# Trials on a minibinder for the ribosomal processing protease Prp

The target was the ribosomal processing cysteine protease Prp from unclassified Bacillota.

Target sequence: MVKVILLFKKDQLIGFEMLGHANFDDYGKDIVCASVSVLAINTVNSIETFTKDVFDCTVREKDGFIRFQLISNISEESKLLLSAFNLGIQGINQQYCNNIDILNEEV

Starting binder sequence: GRSPEEDRKLARFLRKNAANREELSRLMEKYPDPKAQRLLGEKIANLDATRALILAAFGVSPAEVASQ

Here is the predicted structure of the unmutated complex.
Amino acid sequence: MVKVILLFKKDQLIGFEMLGHANFDDYGKDIVCASVSVLAINTVNSIETFTKDVFDCTVREKDGFIRFQLISNISEESKLLLSAFNLGIQGINQQYCNNIDILNEEV
Amino acid sequence: GRSPEEDRKLARFLRKNAANREELSRLMEKYPDPKAQRLLGEKIANLDATRALILAAFGVSPAEVASQ
């Protein structure tokens, strides 16, 4: 089961966390982990490239952990990019609901 | 024109992009069923599109990439 936590502050999506375990040769988990990783990396790349927003990002490749959180004022571009991330995560959930768990967390 | 910090960001993200692309290719060999092939192929296309956008945003030409 890949876990994705959407991080909110006062109903605003400001980040996400992902945890997926590699090495179990689980068809749906492998595909979901790779797909979420693409969404996460593309979102972080886009926010860093196209905005001046300040963020924290931690990646541990061994356990498939990614945590991203905006810590500055949130630009409209970052709000849109994070909304696109959430849309992509919900799309994966539609196709692979038995392999992903999506949680919301207030920070 | 790019600063040394911008060059380091670009190199880091291109390296991660390439590593993700290689992993997806290996998974496509491992899981030949049509549903997996379609999703993994879509994610490779997403990586390629993101790479192109980032290269354009940093002013990197195809000739510059080919020389690296």

All structures and outcomes below came from computational prediction, and none was confirmed by experiment.

## Trial 1: p.Asp33Phe

Predicted affinity fell with p.Asp33Phe, and the starting sequence remained the working design. Asp33, in a binder loop, had lain against target Tyr27 and hydrogen-bonded to it. Phenylalanine has no polar group to continue that bond, which may explain the loss, although the variant could not be placed reliably on the target.

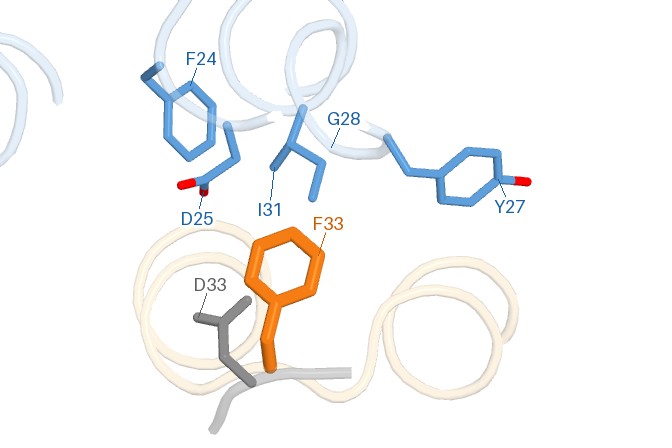
The p.Asp33Phe site, with the old side chain in gray, the new one in orange, and target residues including Tyr27 and Ile31 in blue. The close-ups each come from a single predicted structure, whose polar contacts are dashed; the description keeps to bonds found in a majority of the models.

## Trial 2: p.Asn46His + p.Ala57Gly

The pair p.Asn46His + p.Ala57Gly was predicted to improve binding greatly and entered the working design. Both sites lay in binder helix 2. Asn46 had only grazed target Asn42, whereas the larger histidine ring rested against target Leu39 and Ala84. Glycine at 57 gave up most of alanine's contact with target Phe50.

Elsewhere, binder Phe13 gained contacts with target Ser46 and Thr49, binder Asn20 met target Val38, and binder Ala36 lost its contact with target Tyr27. Histidine's reach onto a nonpolar patch was a plausible contributor, but neither replacement was tried alone, so the credit belonged to the pair.

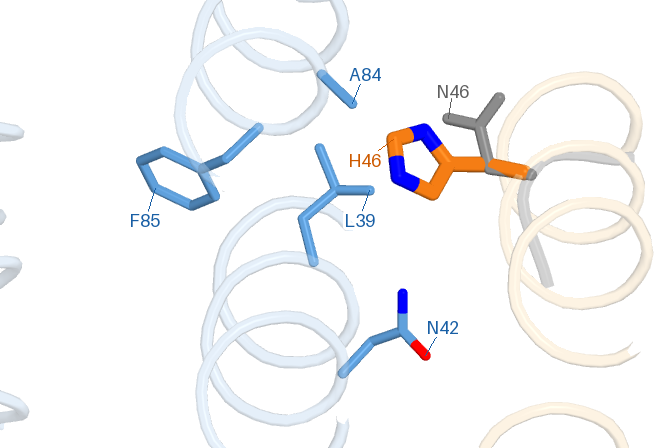
The p.Asn46His site near target Leu39, Asn42, Ala84 and Phe85, with the old binder laid onto the new pose.

## Trial 3: p.Phe13Ile

With p.Phe13Ile, predicted affinity fell sharply, so phenylalanine stayed. From binder helix 1, its ring had covered target Asn45, Ser46 and Thr49. The variant had no dependable bound arrangement, but a shorter, branched isoleucine probably could not span that stretch of helix as a flat aromatic ring did.

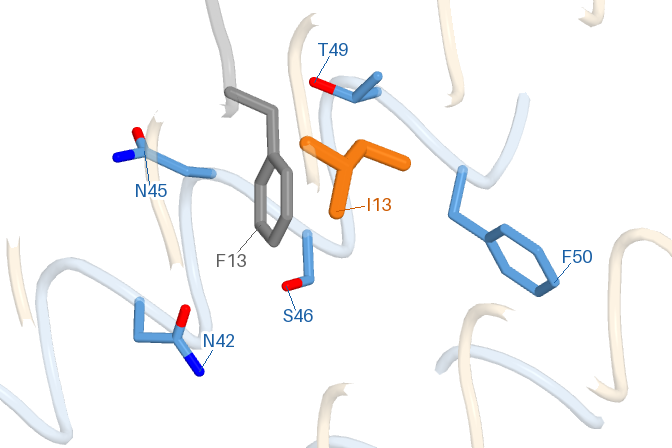
The p.Phe13Ile site with target residues including Asn45, Ser46 and Thr49.

## Trial 4: p.Ala36Trp

The replacement p.Ala36Trp was predicted to impair binding severely and was dropped. Ala36, in binder helix 2, had come close enough to hydrogen-bond to target Tyr96 through its own backbone. So close an approach may have left no room for an indole ring, though the variant's placement was too uncertain to confirm a clash.

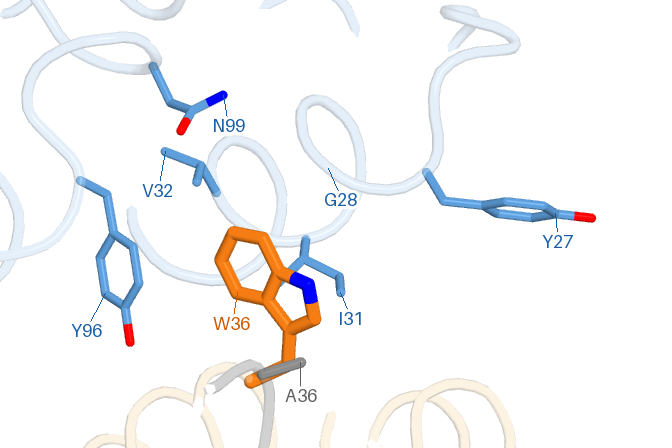
The p.Ala36Trp site among target residues including Tyr27, Ile31 and Tyr96.

## Trial 5: p.Asn20Leu

Predicted affinity rose substantially with p.Asn20Leu, which joined His46 and Gly57 in the working design. Asn20, in binder helix 1, had leaned on target Val38. Leucine kept that contact and extended it to target Ile41 and Asn42. The two side chains are similar in size, so the gain probably came from chemistry: an amide is costly to bury against valine and isoleucine, while leucine shields them from water without needing a hydrogen-bond partner.

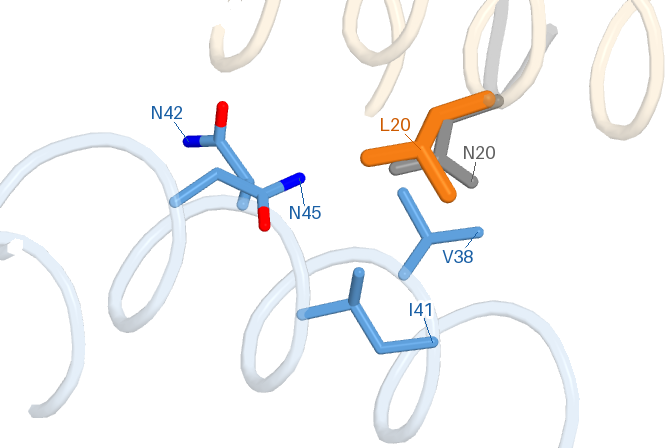
The p.Asn20Leu site with target Val38, Ile41, Asn42 and Asn45.

## Trial 6: p.Lys9Arg + p.Thr50Ile

Together, p.Lys9Arg + p.Thr50Ile left predicted affinity about level and were not kept. In binder helix 1, Lys9 had only brushed target Glu48 and Thr49, while arginine hydrogen-bonded to the Thr49 backbone. In helix 2, isoleucine exchanged Thr50's contact and hydrogen bond with target Asn42 for nonpolar contact with target Leu81. This trial alone could not distinguish two neutral changes from two that cancelled.

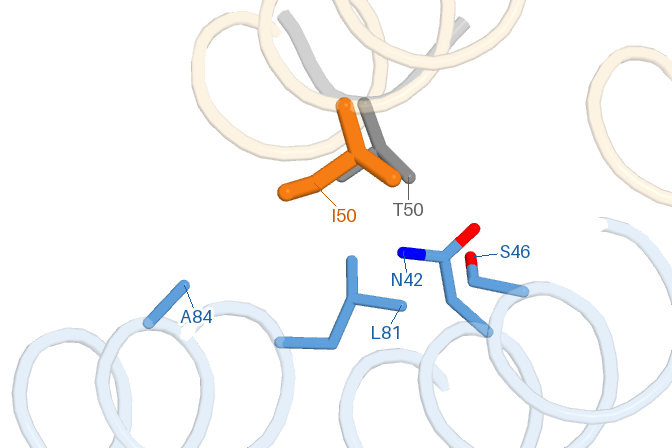
The p.Thr50Ile site with target Asn42, Ser46, Leu81 and Ala84.

## Trial 7: p.Lys43Val

The replacement p.Lys43Val made little difference to predicted binding, and lysine stayed. From binder helix 2, Lys43 had stretched along target Leu39 and Ile92 and hydrogen-bonded to the Gly88 backbone. The shorter valine instead met target Ser35, Val38 and Leu39.

Binder Leu27 and Tyr31 also gained contacts with target Gly28, including a hydrogen bond from Tyr31 to its backbone, while Tyr31 let go of target Tyr27 and Asp30. The gains and losses apparently balanced.

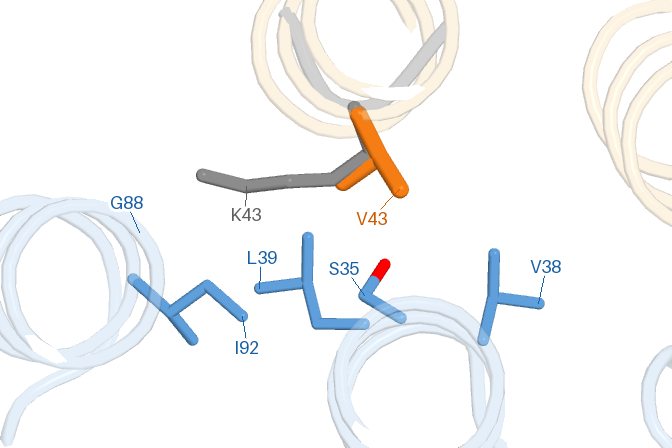
The p.Lys43Val site with target Ser35, Val38, Leu39, Gly88 and Ile92.

## Trial 8: p.Phe13Tyr + p.Glu23Gln

Predicted affinity held steady with p.Phe13Tyr + p.Glu23Gln, and neither helix 1 replacement was carried forward. Tyrosine covered target Asn45, Ser46 and Thr49 just as phenylalanine had, which, set against the isoleucine result, suggested a need for the ring. Binder residue 23 only skimmed target Ala34 and Val38, whether charged or neutral.

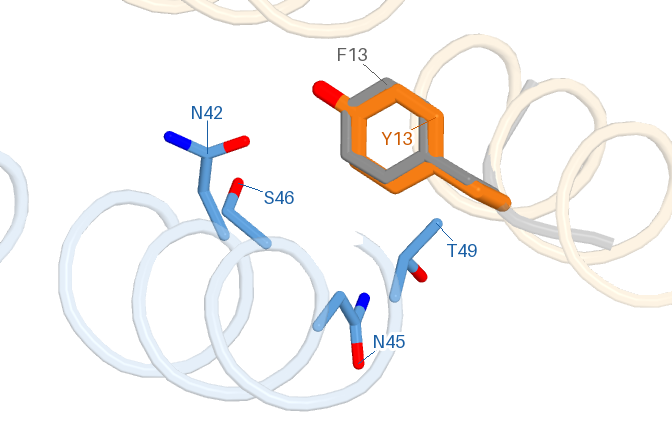
The p.Phe13Tyr site with target Asn42, Asn45, Ser46 and Thr49.

## Trial 9: p.Lys9Arg + p.Phe13Tyr

Combining p.Lys9Arg + p.Phe13Tyr brought no clear change in predicted binding, so the working design stood. Binder Arg9 again reached the backbone of target Thr49, and binder Tyr13 preserved the ring's contacts. Neither the extra hydrogen bond nor the added hydroxyl seemed to offer much.

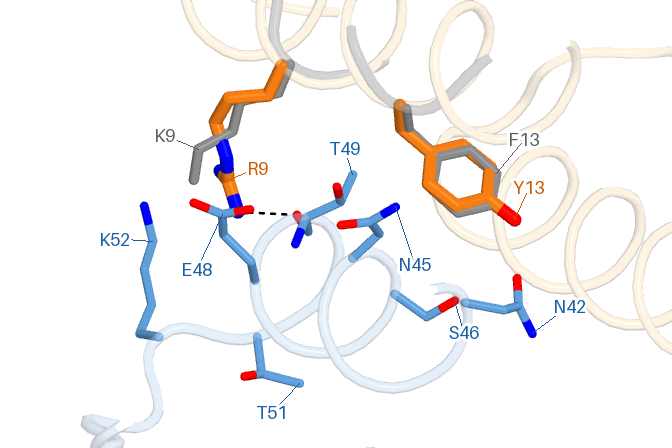
The p.Lys9Arg + p.Phe13Tyr sites with target residues including Asn45, Ser46, Glu48 and Thr49.

## Trial 10: p.Lys35Arg

With p.Lys35Arg, predicted affinity was essentially unchanged, and the replacement was set aside. Lys35, in binder helix 2, had hydrogen-bonded to the backbone of target Gln95 while lying against Gln95 and Tyr96. Arginine retained the bond and the Tyr96 contact, though not the packing against Gln95. Both residues carry a hydrogen-bond donor on a long stem, which was probably what this site used.

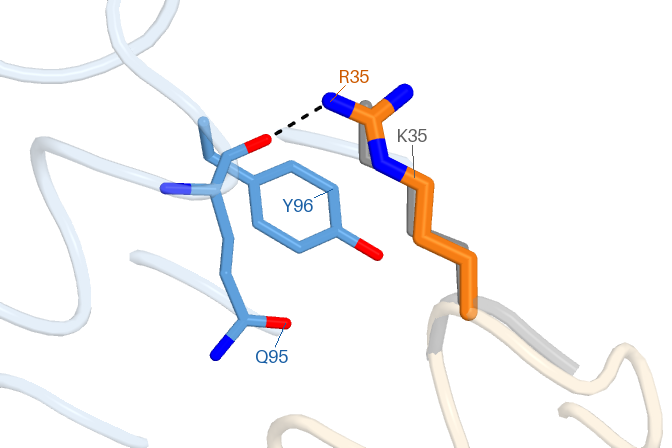
The p.Lys35Arg site beside target Gln95 and Tyr96.

## Trial 11: p.Leu40Glu

The replacement p.Leu40Glu sent predicted affinity steeply down and was discarded. Leu40, in binder helix 2, had made a hydrophobic contact with target Ile31. No trustworthy complex emerged with glutamate. A likely cause was the cost of stripping water from a carboxylate beside a nonpolar side chain that could offer nothing in return.

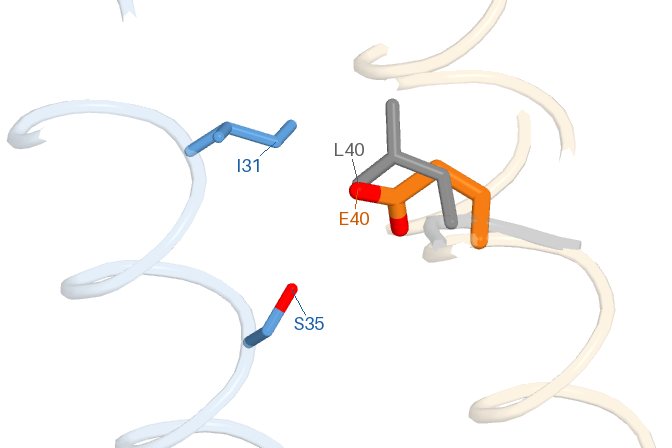
The p.Leu40Glu site beside target Ile31 and Ser35.

## Trial 12: p.Lys9Arg

On its own, p.Lys9Arg was predicted to leave binding much as it was, and lysine remained. The binder's glancing contact with target Glu48 and Thr49 again gave way to a hydrogen bond with the Thr49 backbone. Competition from water and the cost of ordering a flexible side chain may have offset that bond.

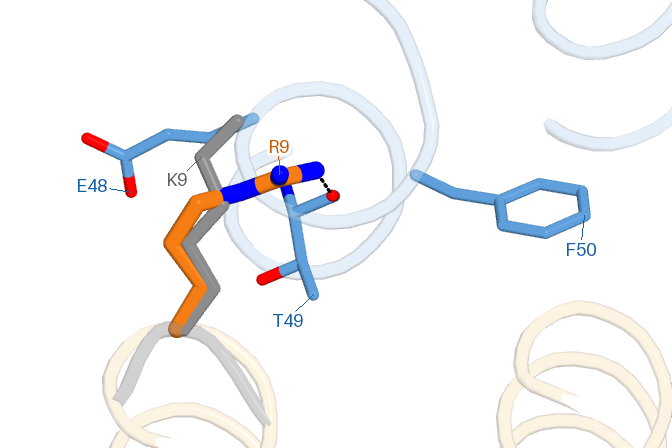
The p.Lys9Arg site with target Glu48, Thr49 and Phe50.

## Trial 13: p.Lys35Arg + p.Thr50Ile

The pair p.Lys35Arg + p.Thr50Ile roughly matched the working design in predicted affinity and was not adopted. Binder Arg35 held the target's Gln95 backbone and Tyr96, while binder residue 50 switched from target Asn42 to Leu81. The binder's unchanged Lys9 also bonded to the backbone of target Thr49, so that interaction did not require arginine.

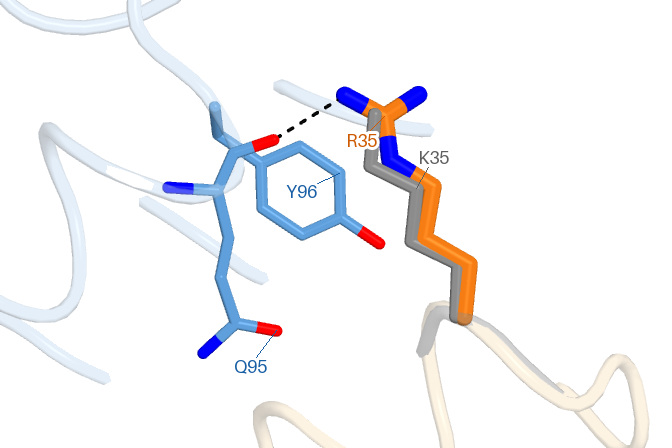
The p.Lys35Arg site with target Gln95 and Tyr96.

## Trial 14: p.Lys9Arg + p.Lys35Arg

Predicted binding hardly moved with p.Lys9Arg + p.Lys35Arg, and both lysines stayed. Each arginine behaved as it had alone, with Arg9 bonding to the backbone of target Thr49 and Arg35 to that of target Gln95. Two individually neutral replacements showed no sign of cooperating.

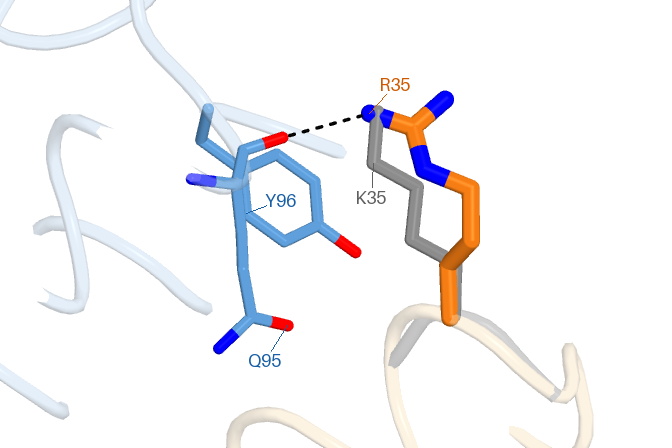
Target Gln95 and Tyr96 next to the p.Lys35Arg site.

## Trial 15: p.Phe13Tyr

Tried alone, p.Phe13Tyr was neutral for predicted affinity and was not retained. Either ring at binder position 13 lay across target Asn45, Ser46 and Thr49. Tolerance of tyrosine but not isoleucine pointed to aromatic shape and reach, more than hydrophobicity alone, as the useful property.

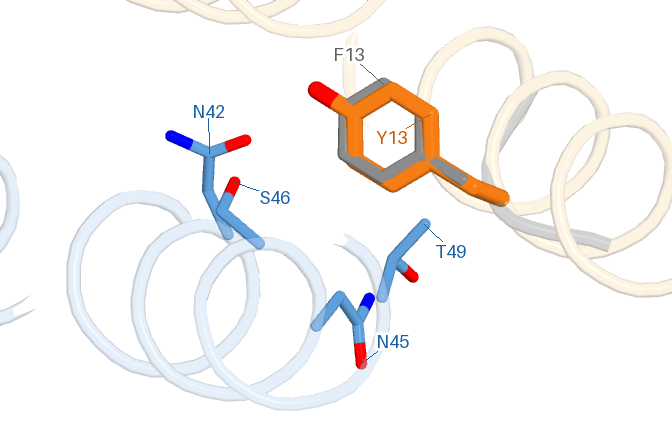
Target Asn42, Asn45, Ser46 and Thr49 around the p.Phe13Tyr site.

## Trial 16: p.Ser25Arg

The replacement p.Ser25Arg had no appreciable effect on predicted binding, and serine stayed. Neither residue at this position in binder helix 1 made a persistent contact with the target, which presumably explained why the added bulk and charge mattered so little.

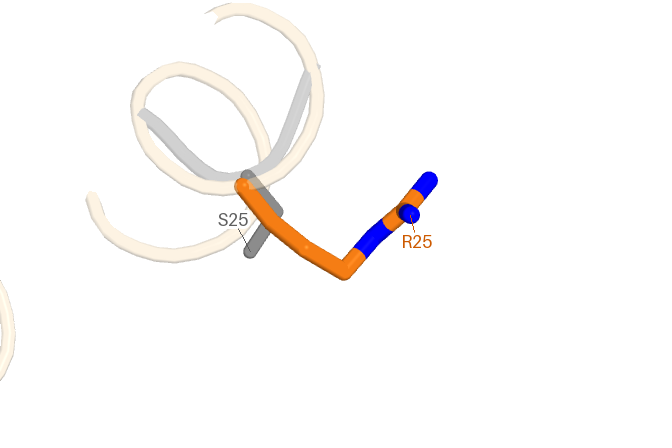
The p.Ser25Arg site, with no target residue close enough to be drawn.

## Trial 17: p.Thr50Ile

By itself, p.Thr50Ile left predicted affinity about the same, so the working design kept threonine. The binder again surrendered its hydrogen bond to target Asn42 and gained contact with target Leu81. With both polar and nonpolar neighbours available, either of these beta-branched residues could apparently find a suitable partner.

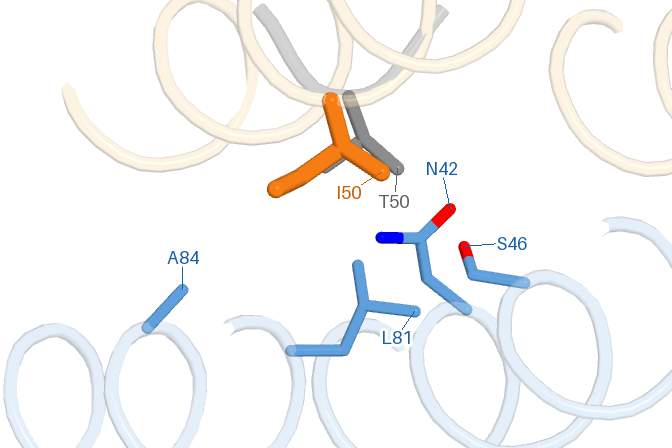
Target Asn42, Ser46, Leu81 and Ala84 around the p.Thr50Ile site.

## Trial 18: p.Leu39Arg

The replacement p.Leu39Arg was predicted to impair binding greatly and was rejected. The binder's Leu39, in helix 2, had nestled among target Ile31, Ile92, Gln95 and Tyr96. The variant's binding mode was uncertain, but a long, charged arginine was probably a poor fit for this largely hydrophobic site.

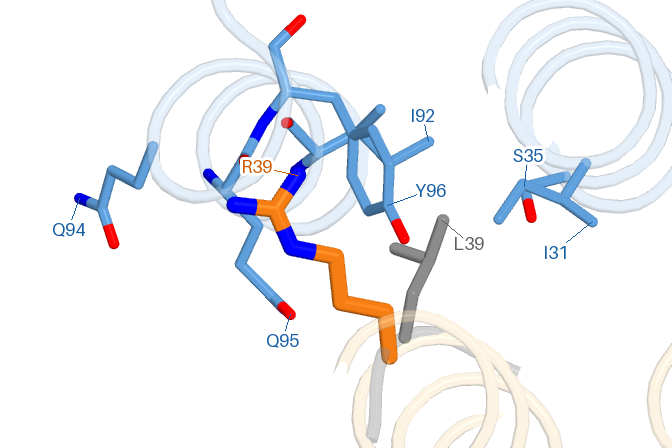
The p.Leu39Arg variant laid onto the earlier design's pose, with target residues including Ile31, Ile92, Gln95 and Tyr96.

## The final design and what the target wants

The best design carried p.Asn20Leu + p.Asn46His + p.Ala57Gly. Its predicted affinity was far above that of the start, and its interface was modelled with confidence.

Final binder sequence: GRSPEEDRKLARFLRKNAALREELSRLMEKYPDPKAQRLLGEKIAHLDATRALILAGFGVSPAEVASQ

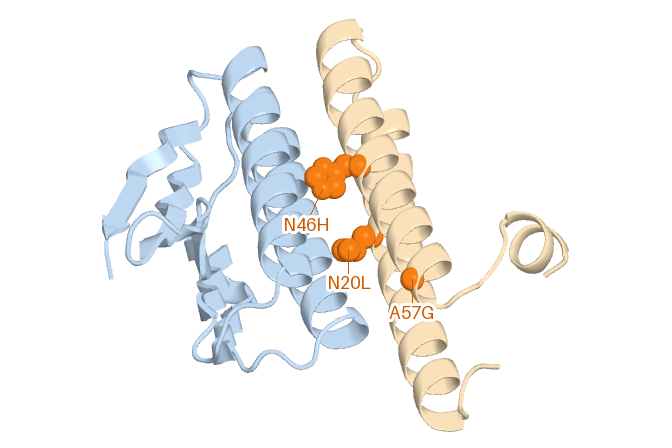
The whole final complex, with the target in pale blue, the binder in pale orange, and side chains that differ from the start as orange spheres.

On binder helix 1, the predictions favored an aromatic ring at 13, across target Asn45, Ser46 and Thr49, and leucine at 20, against target Val38, Ile41 and Asn42. On helix 2, they favored leucines at 39 and 40 around target Ile31, and a small residue at 36 near target Tyr96. Histidine at 46, against target Leu39 and Ala84, was favored jointly with glycine at 57. In the binder loop, aspartate at 33, bonded to target Tyr27, was preferred to phenylalanine.

Binder positions 9, 23, 25, 35, 43 and 50 accepted the alternatives tried without predicted benefit, even when a hydrogen bond was added. The predictions argued against charge at 39 or 40, bulk at 36, and loss of the ring at 13 or the polar group at 33.